# Substitutions in a nanobody directed at a Spirochaetaceae HPr family protein

The target was a phosphotransferase system HPr family protein from Spirochaetaceae, possibly a single domain of it. The site was a largely helical surface mixing acidic and hydrophobic side chains.

Target sequence: MITRELTVTNPKGIHVRPSGLLYKAALKHQSRIVLSKNGQQADCREIVMILALGAQQGDIITLQVEGPDEVEAAAEIEEIFSLNFMDTD

Starting nanobody sequence: QVQLVESGGGLVQAGGSLRLSCAASGSISSINKMGWYRQAPGKQRELVATISTFGIIEYADSVKGRFTISRDNAKNTVYLQMNSLKPEDTAVYYCRHREKVGSTLEDYWGQGTQVTVSS

Structure prediction before any mutation:
């Protein structure tokens, strides 16, 4: 199992488009990908749970990834956060 | 520091194809995205396509289905295959490289390459 702390840096937070990126990444992988904020958990294979986190700029998100491809899956989620959810600005 | 070298622009007839290349060199972070923006005379610079190290792709609606972005991570090179070109695609195409360095995002731009599509 891989555990990381990630910071939401994009101004609008994790709204519909960022949630879609995380959801699509989760579908690529066999591993379970869970984001947590203040004890509230979101399985990234359920886009409504990601939206329900209500994550905003500056929030610290705990990433947990467990499964056969957990290293690759965690690295992809880390990339998405690091590049501000592929923001083109 | 990152330097960008663009190639592949030119003049082509409508309906034709071109392939752009952009190679990044220097001190390159493993977490980055590369892509293409374009600017026609009298217009604002606009997104064409981007691709991240993990292959996450975005296209402008105006080019979907006609343009294909790809990259070779070993060479830090991004390619744009432009098919079914239209006069409206005429612009200077700029390579953009964005990477995470510490806590900040760093932006690098190429010099631009002219693409001219004649009718």
């Amino acid at each position: 199992m891989i555990t990381r702390e990630l910071t939401v840096t994009n101004p609008k937070g994790i709204h519909v488009r960022p949630s879609g990126l995380l959801y699509k990444a989760a579908l690529k992988h066999q591993s379970r990908i869970v984001l947590s904020k203040n004890g509230q958990q979101a399985d990234c294979r359920e886009i409504v749970m990601i939206l329900a986190l209500g994550a905003q700029q500056g929030d610290i998100i705990t990433l947990q990834v467990e499964g056969p491809d957990e290293v690759e899956a965690a690295a992809e989620i880390e990339e998405i956060f690091s590049l501000n959810f592929m923001d083109t600005d | 520091q990152v330097q960008l070298v663009e190639s592949g622009g030119g003049l082509v007839q409508a309906g034709g194809s071109l392939r752009l290349s952009c190679a990044a060199s220097g001190s390159i972070s493993s977490i980055n995205k590369m892509g293409w923006y374009r600017q026609a005379p009298g217009k604002q610079r606009e997104l064409v396509a981007t691709i991240s190290t993990f292959g996450i792709i975005e296209y402008a609606d105006s080019v979907k289905g006609r343009f294909t972005i790809s990259r070779d991570n070993a060479k830090n090179t991004v390619y744009l295959q432009m098919n079914s070109l239209k006069p409206e695609d005429t612009a200077v195409y700029y390579c953009r490289h964005r990477e995470k360095v510490g806590s900040t995002l760093e932006d690098y731009w190429g010099q631009g390459t002219q693409v001219t599509v004649s009718s």

Residues were numbered sequentially along each chain, not by an antibody scheme. Initially, CDR1 residues I31 and K33 contacted the target between E79 and D87. In CDR2, S52, T53 and F54 gathered around target E79, while CDR3 reached from target S82 to D89. All structures and binding effects were computed, and none was measured.

## 1. E58H

With E58H in CDR2, computed binding went up, and this design became the current lead. The glutamate had formed a salt bridge with target R17, whereas the histidine rested against target D87. Binder K33 gained a salt bridge to D87, plus packing and a backbone hydrogen bond with target L83, but lost its packing on target M86 and its bond to the D87 backbone. Binder I31 lost contact with L83. Removing a negative charge near D87 probably suited this acidic patch.

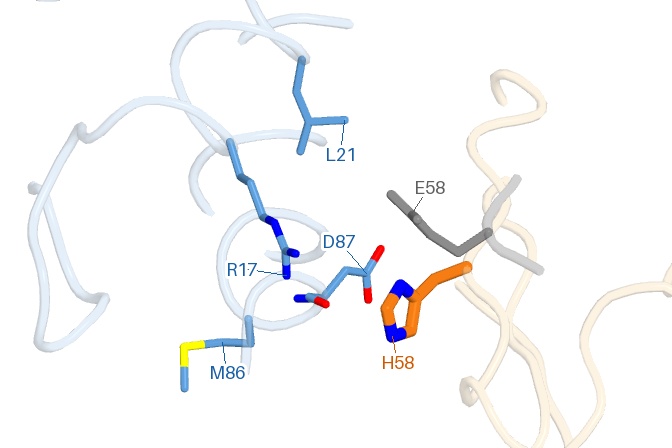
E58H, with the old side chain in gray, the new one in orange, and target R17, L21, M86 and D87 in blue. Dashes in these pictures mark polar contacts in a single prediction; the description keeps to bonds found in a majority of the models.

## 2. T53E

Computed binding went down sharply with T53E in CDR2. The threonine had hydrogen-bonded to target E79 through both backbone and side chain, and the variant could not be placed reliably on the target. Repulsion between the new carboxylate and E79 was a likely cause.

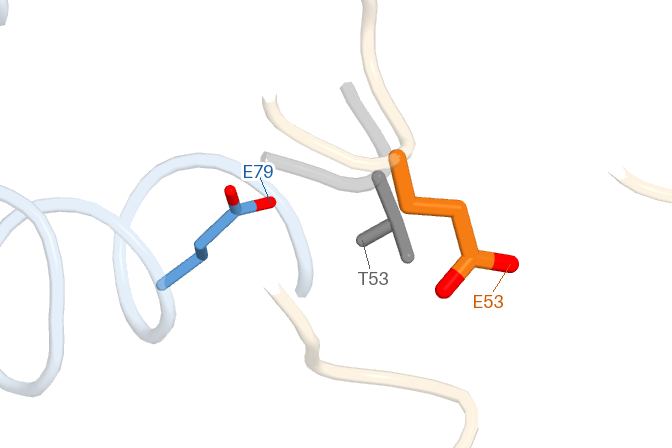
T53E beside target E79.

## 3. F54I

The CDR2 substitution F54I sent computed binding far down. The phenylalanine had lain across target A75, E76 and E79, with its backbone hydrogen-bonded to target K28. No dependable complex emerged with isoleucine, suggesting that a branched aliphatic group could not replace a flat ring against this helix.

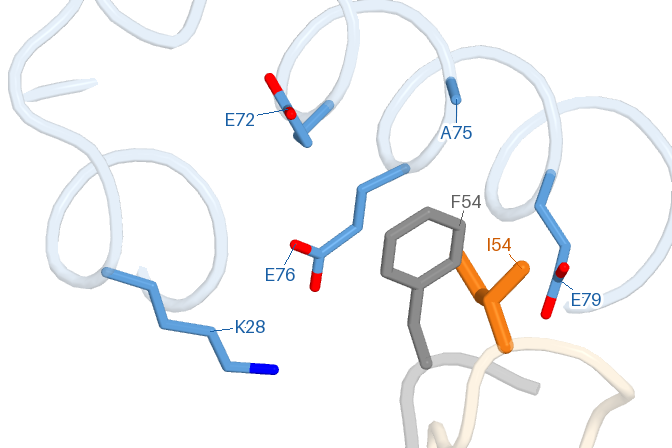
F54I with target K28, E72, A75, E76 and E79.

## 4. K33R

After K33R in CDR1, computed binding went down steeply. Arginine kept the lysine's packing against target L83 and its hydrogen bond to that residue's backbone, but lost the salt bridge to target D87. Since the charge was unchanged, the bulkier guanidinium group probably fitted the geometry of this pairing poorly.

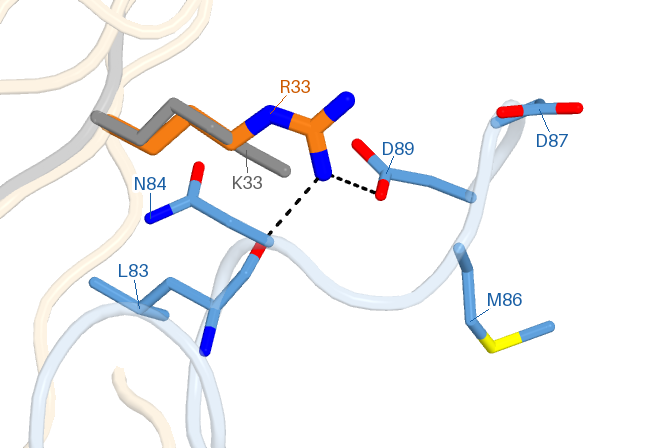
K33R with target L83, N84, M86, D87 and D89.

## 5. S52T

S52T in CDR2 brought computed binding down. Like serine, threonine touched and hydrogen-bonded to target E79. However, binder T53 lost its side-chain bond to E79, and binder I56 lost contact with target N84. The added methyl group may have nudged the neighboring loop residues out of position.

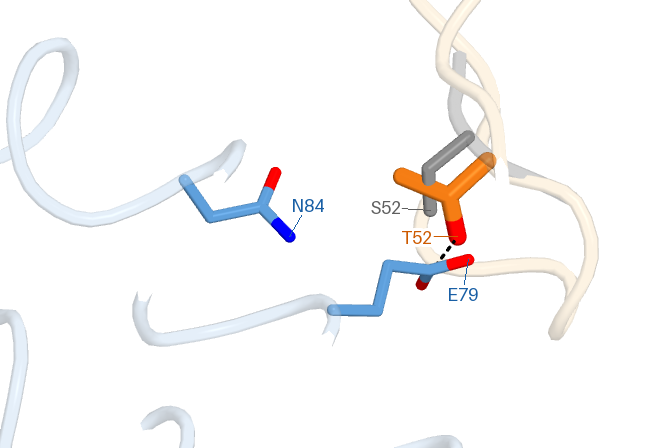
S52T near target E79 and N84.

## 6. K100D

For K100D in CDR3, computed binding went down by a wide margin. The lysine had leaned on target S82, whereas the aspartate design had no convincing binding mode. A short, negatively charged side chain was plausibly repelled by the acidic surface around S82.

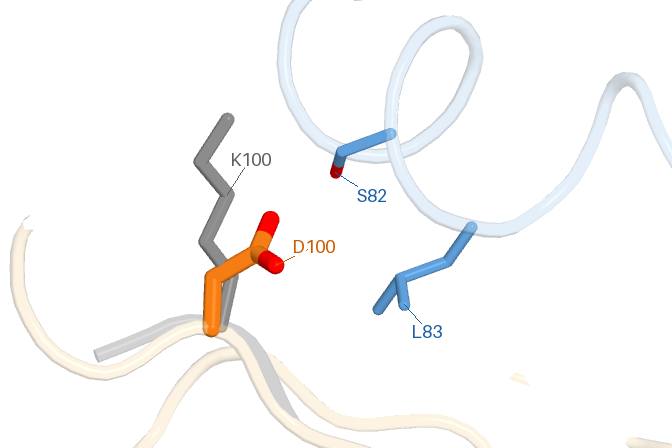
K100D laid onto the earlier design's pose, with target S82 and L83.

## 7. F54H

Computed binding went up with F54H, which was carried forward alongside E58H. Histidine preserved the packing across target A75, E76 and E79 and the backbone bond to target K28. It added hydrogen bonds to E79 from its side chain and backbone, and binder I31 regained contact with target L83. The imidazole apparently supplied the flat shape of phenylalanine together with a polar group suited to a carboxylate.

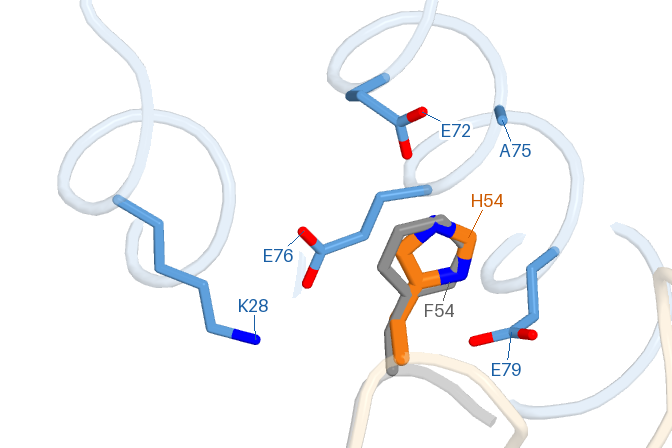
F54H among target K28, E72, A75, E76 and E79.

## 8. T53Y

T53Y moved computed binding up and joined the current lead. Tyrosine kept the backbone hydrogen bond to target E79 but gave up the threonine's side-chain bond, and binder I31 again left target L83. The new contacts appeared in CDR3, where R98 settled against L83, and K100 lay along target E78 and hydrogen-bonded to target S82. The benefit may therefore have been indirect, arising from how the nanobody sat on the helix.

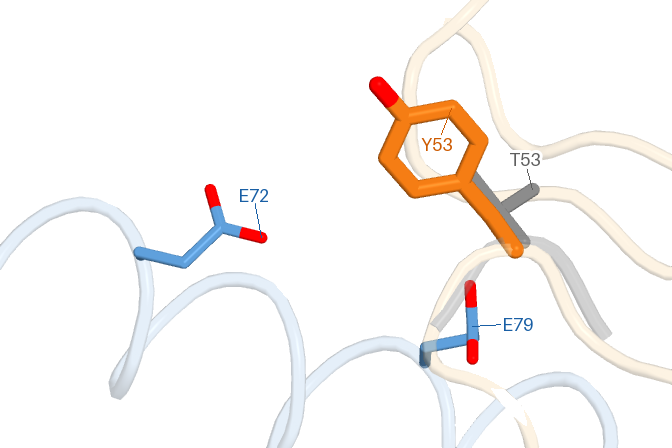
T53Y with target E72 and E79.

## 9. I31L

With I31L in CDR1, computed binding went down. Leucine retained the isoleucine's contacts with target E78 and E79 and also reached target L83. Binder K100, however, lost its packing and salt bridge with E78, which seemingly outweighed the added hydrophobic contact.

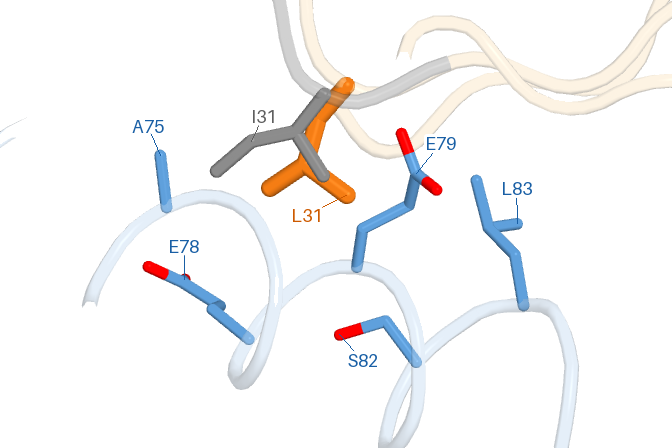
I31L with target A75, E78, E79, S82 and L83.

## 10. N32R

The CDR1 substitution N32R drove computed binding down sharply. The asparagine had only grazed target E79 and L83, yet the arginine design could not be positioned with confidence. Although a positive charge might seem suited to this surface, there may have been too little room for a long side chain.

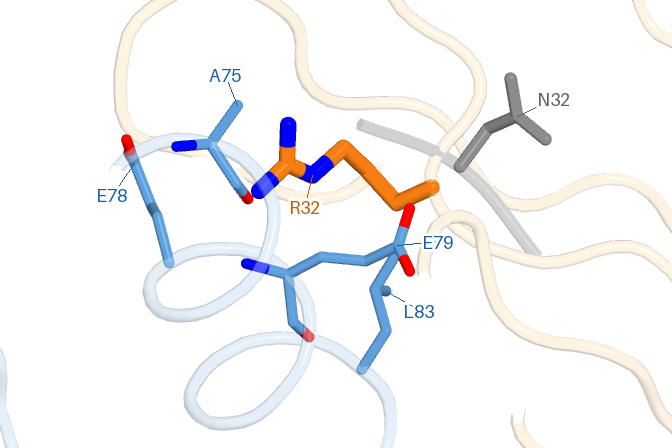
N32R superimposed on the earlier design's pose, with target A75, E78, E79 and L83.

## 11. S30D

Computed binding was essentially unchanged by S30D in CDR1, and the substitution was not kept. Serine and aspartate each made only marginal contact with target E79. This position was probably peripheral enough to tolerate a negative charge.

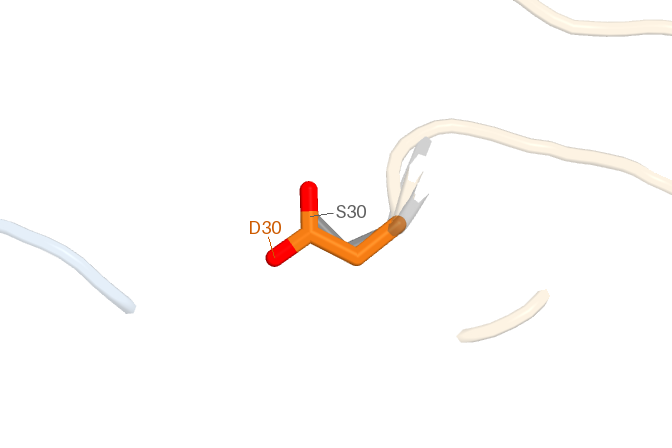
S30D, with no target residue close enough to be drawn.

## 12. Y53S

Y53S took computed binding far down from the current lead. Serine kept the backbone hydrogen bond to target E79 and restored a side-chain bond like the threonine's. Meanwhile, the hydrogen bond from binder K100 to target S82 gave way to simple packing. The bulk of tyrosine appeared to matter more than another bond to E79, although the contacts did not fully explain so large a loss.

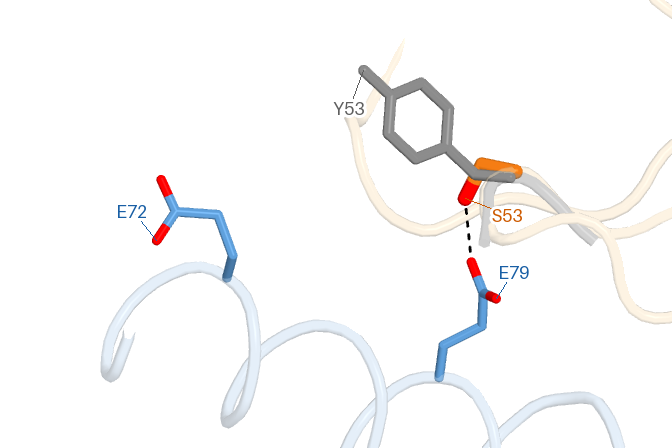
Y53S beside target E72 and E79.

## 13. I56V

Computed binding went down greatly when I56V was made in CDR2. Isoleucine had rested against target I80 and N84, whereas the shorter valine touched target L21 instead. Binder K100 also lost its packing and salt bridge with target E78. The extra carbon of isoleucine probably filled a space that helped to seat the wider interface.

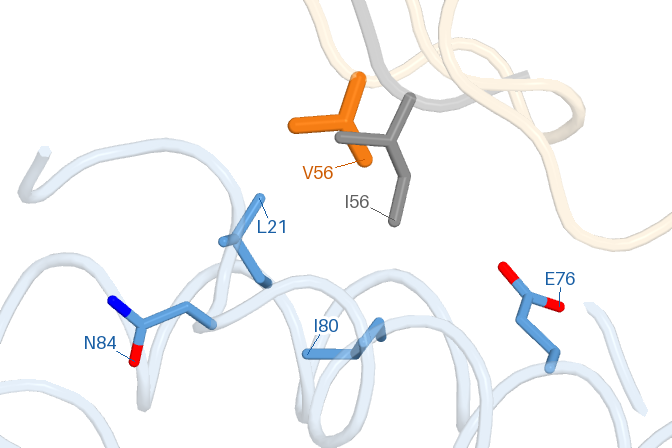
I56V with target L21, E76, I80 and N84.

## 14. H54I

With H54I, computed binding went down steeply. Histidine had covered target A75, E76 and E79 and hydrogen-bonded to target K28 and E79, but the variant yielded no trustworthy arrangement. Isoleucine had now fared poorly in place of both phenylalanine and histidine, consistent with a need for a ring.

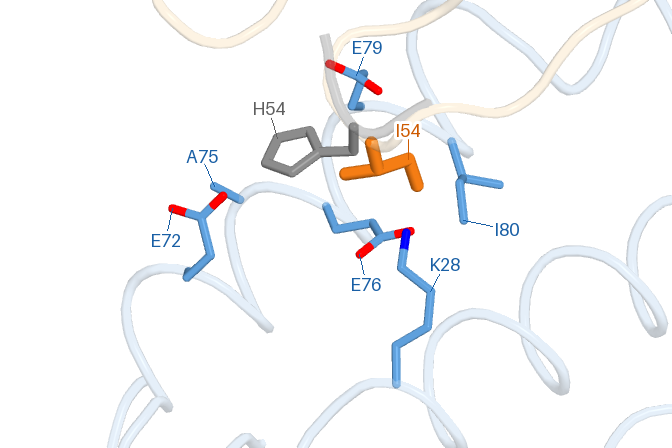
H54I laid onto the earlier design's pose, with target K28, E72, A75, E76, E79 and I80.

## 15. N32F

N32F pushed computed binding down by a large margin. Like asparagine, phenylalanine scarcely met target E79 and L83, but the nanobody shifted on the target. Binder R98 lost its packing against L83, as did binder K100 against target E78. Together with N32R, this suggested that a large residue here disturbed the fit of the surrounding loops.

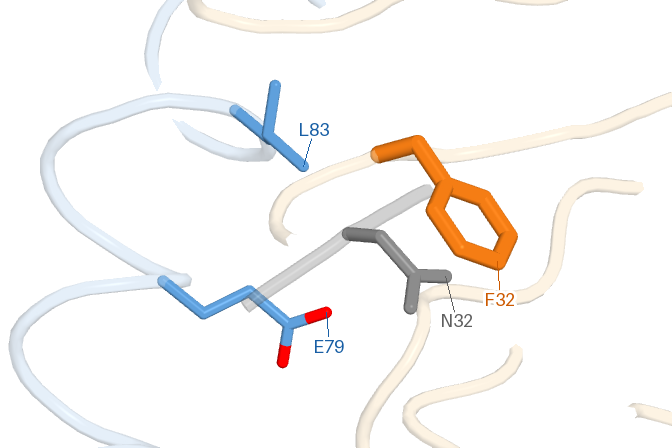
N32F near target E79 and L83.

## 16. I31F

In the I31F design, computed binding went far down. The ring kept the contacts with target E78 and E79 and extended to target S82 and L83. As with leucine, binder K100 lost its packing and salt bridge with E78. Both replacements may have crowded K100, with the larger one costing more.

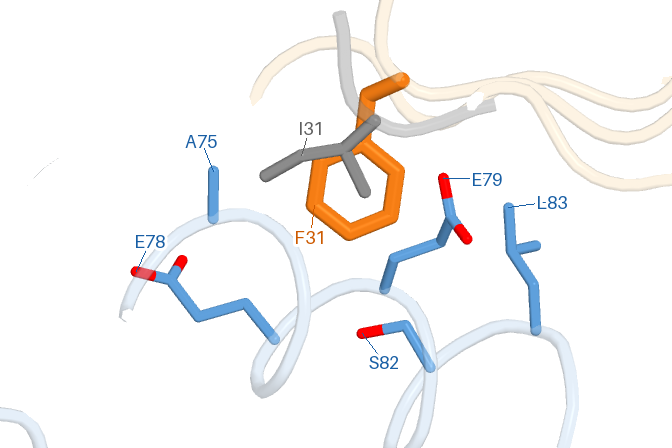
I31F with target A75, E78, E79, S82 and L83.

## 17. H54N

Computed binding went down heavily with H54N. Where histidine had both packed along the target helix and bonded to target E79, asparagine gave no reliable complex. An amide can mimic some of the hydrogen bonding of histidine, so polarity without an aromatic face appeared insufficient.

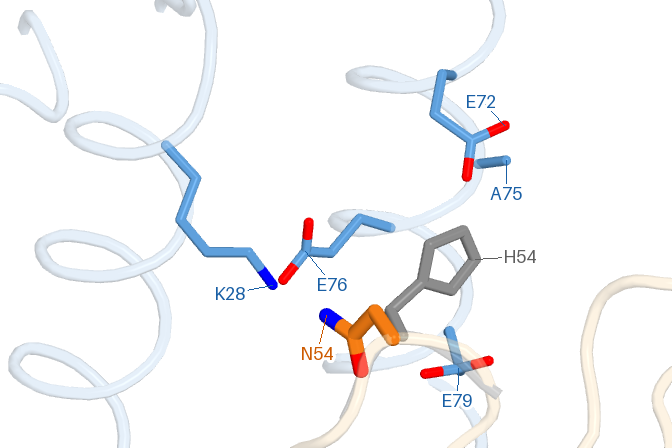
H54N among target K28, E72, A75, E76 and E79.

## 18. G102K

G102K in CDR3 sent computed binding down sharply. Glycine had brushed target E78, and lysine formed no persistent contact with the target. The contacts did not explain the loss, though the loop may have depended on the backbone flexibility of glycine.

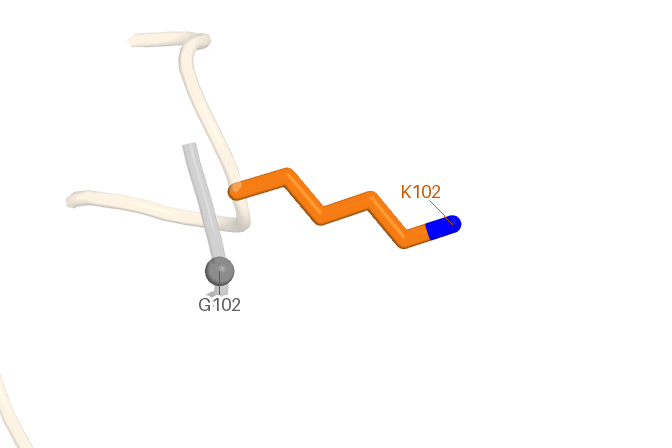
G102K, with no target residue near enough to be shown.

## The final design and what the target favors

The best design was the one formed in design 8, carrying T53Y+F54H+E58H. Its computed binding was far above that of the starting nanobody, and its interface was predicted with confidence.

Final sequence: QVQLVESGGGLVQAGGSLRLSCAASGSISSINKMGWYRQAPGKQRELVATISYHGIIHYADSVKGRFTISRDNAKNTVYLQMNSLKPEDTAVYYCRHREKVGSTLEDYWGQGTQVTVSS

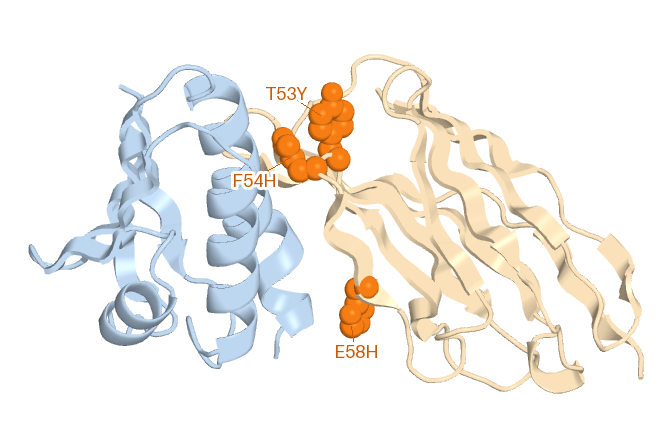
The whole final complex, with the target in pale blue, the binder in pale orange and the side chains that differ from the start as orange spheres.

The predictions favored a binder that surrounded target E79 with hydrogen bonds from CDR2, through a small serine at 52, the backbone at 53 and histidine at 54. Position 54 appeared to need a flat ring against target A75, E76 and E79, preferably one able to hydrogen-bond. Tyrosine was the best residue tried at 53, and isoleucine at 56 reached target I80 and N84 where valine did not.

On either side, the predictions favored lysines paired with acids: binder K33 with target D87, and binder K100 with target E78. Histidine was preferred to glutamate at binder position 58, beside D87. Binder K33 and R98 covered target L83, while isoleucine at 31 packed against E78 and E79 and left the K100 salt bridge intact.

The predictions disfavored acidic residues at binder positions 53 and 100, large residues at 32, leucine or phenylalanine at 31, and lysine in place of G102. Even the conservative K33R, S52T and I56V lowered computed binding, suggesting that this site required a close match of shape as well as complementary charge.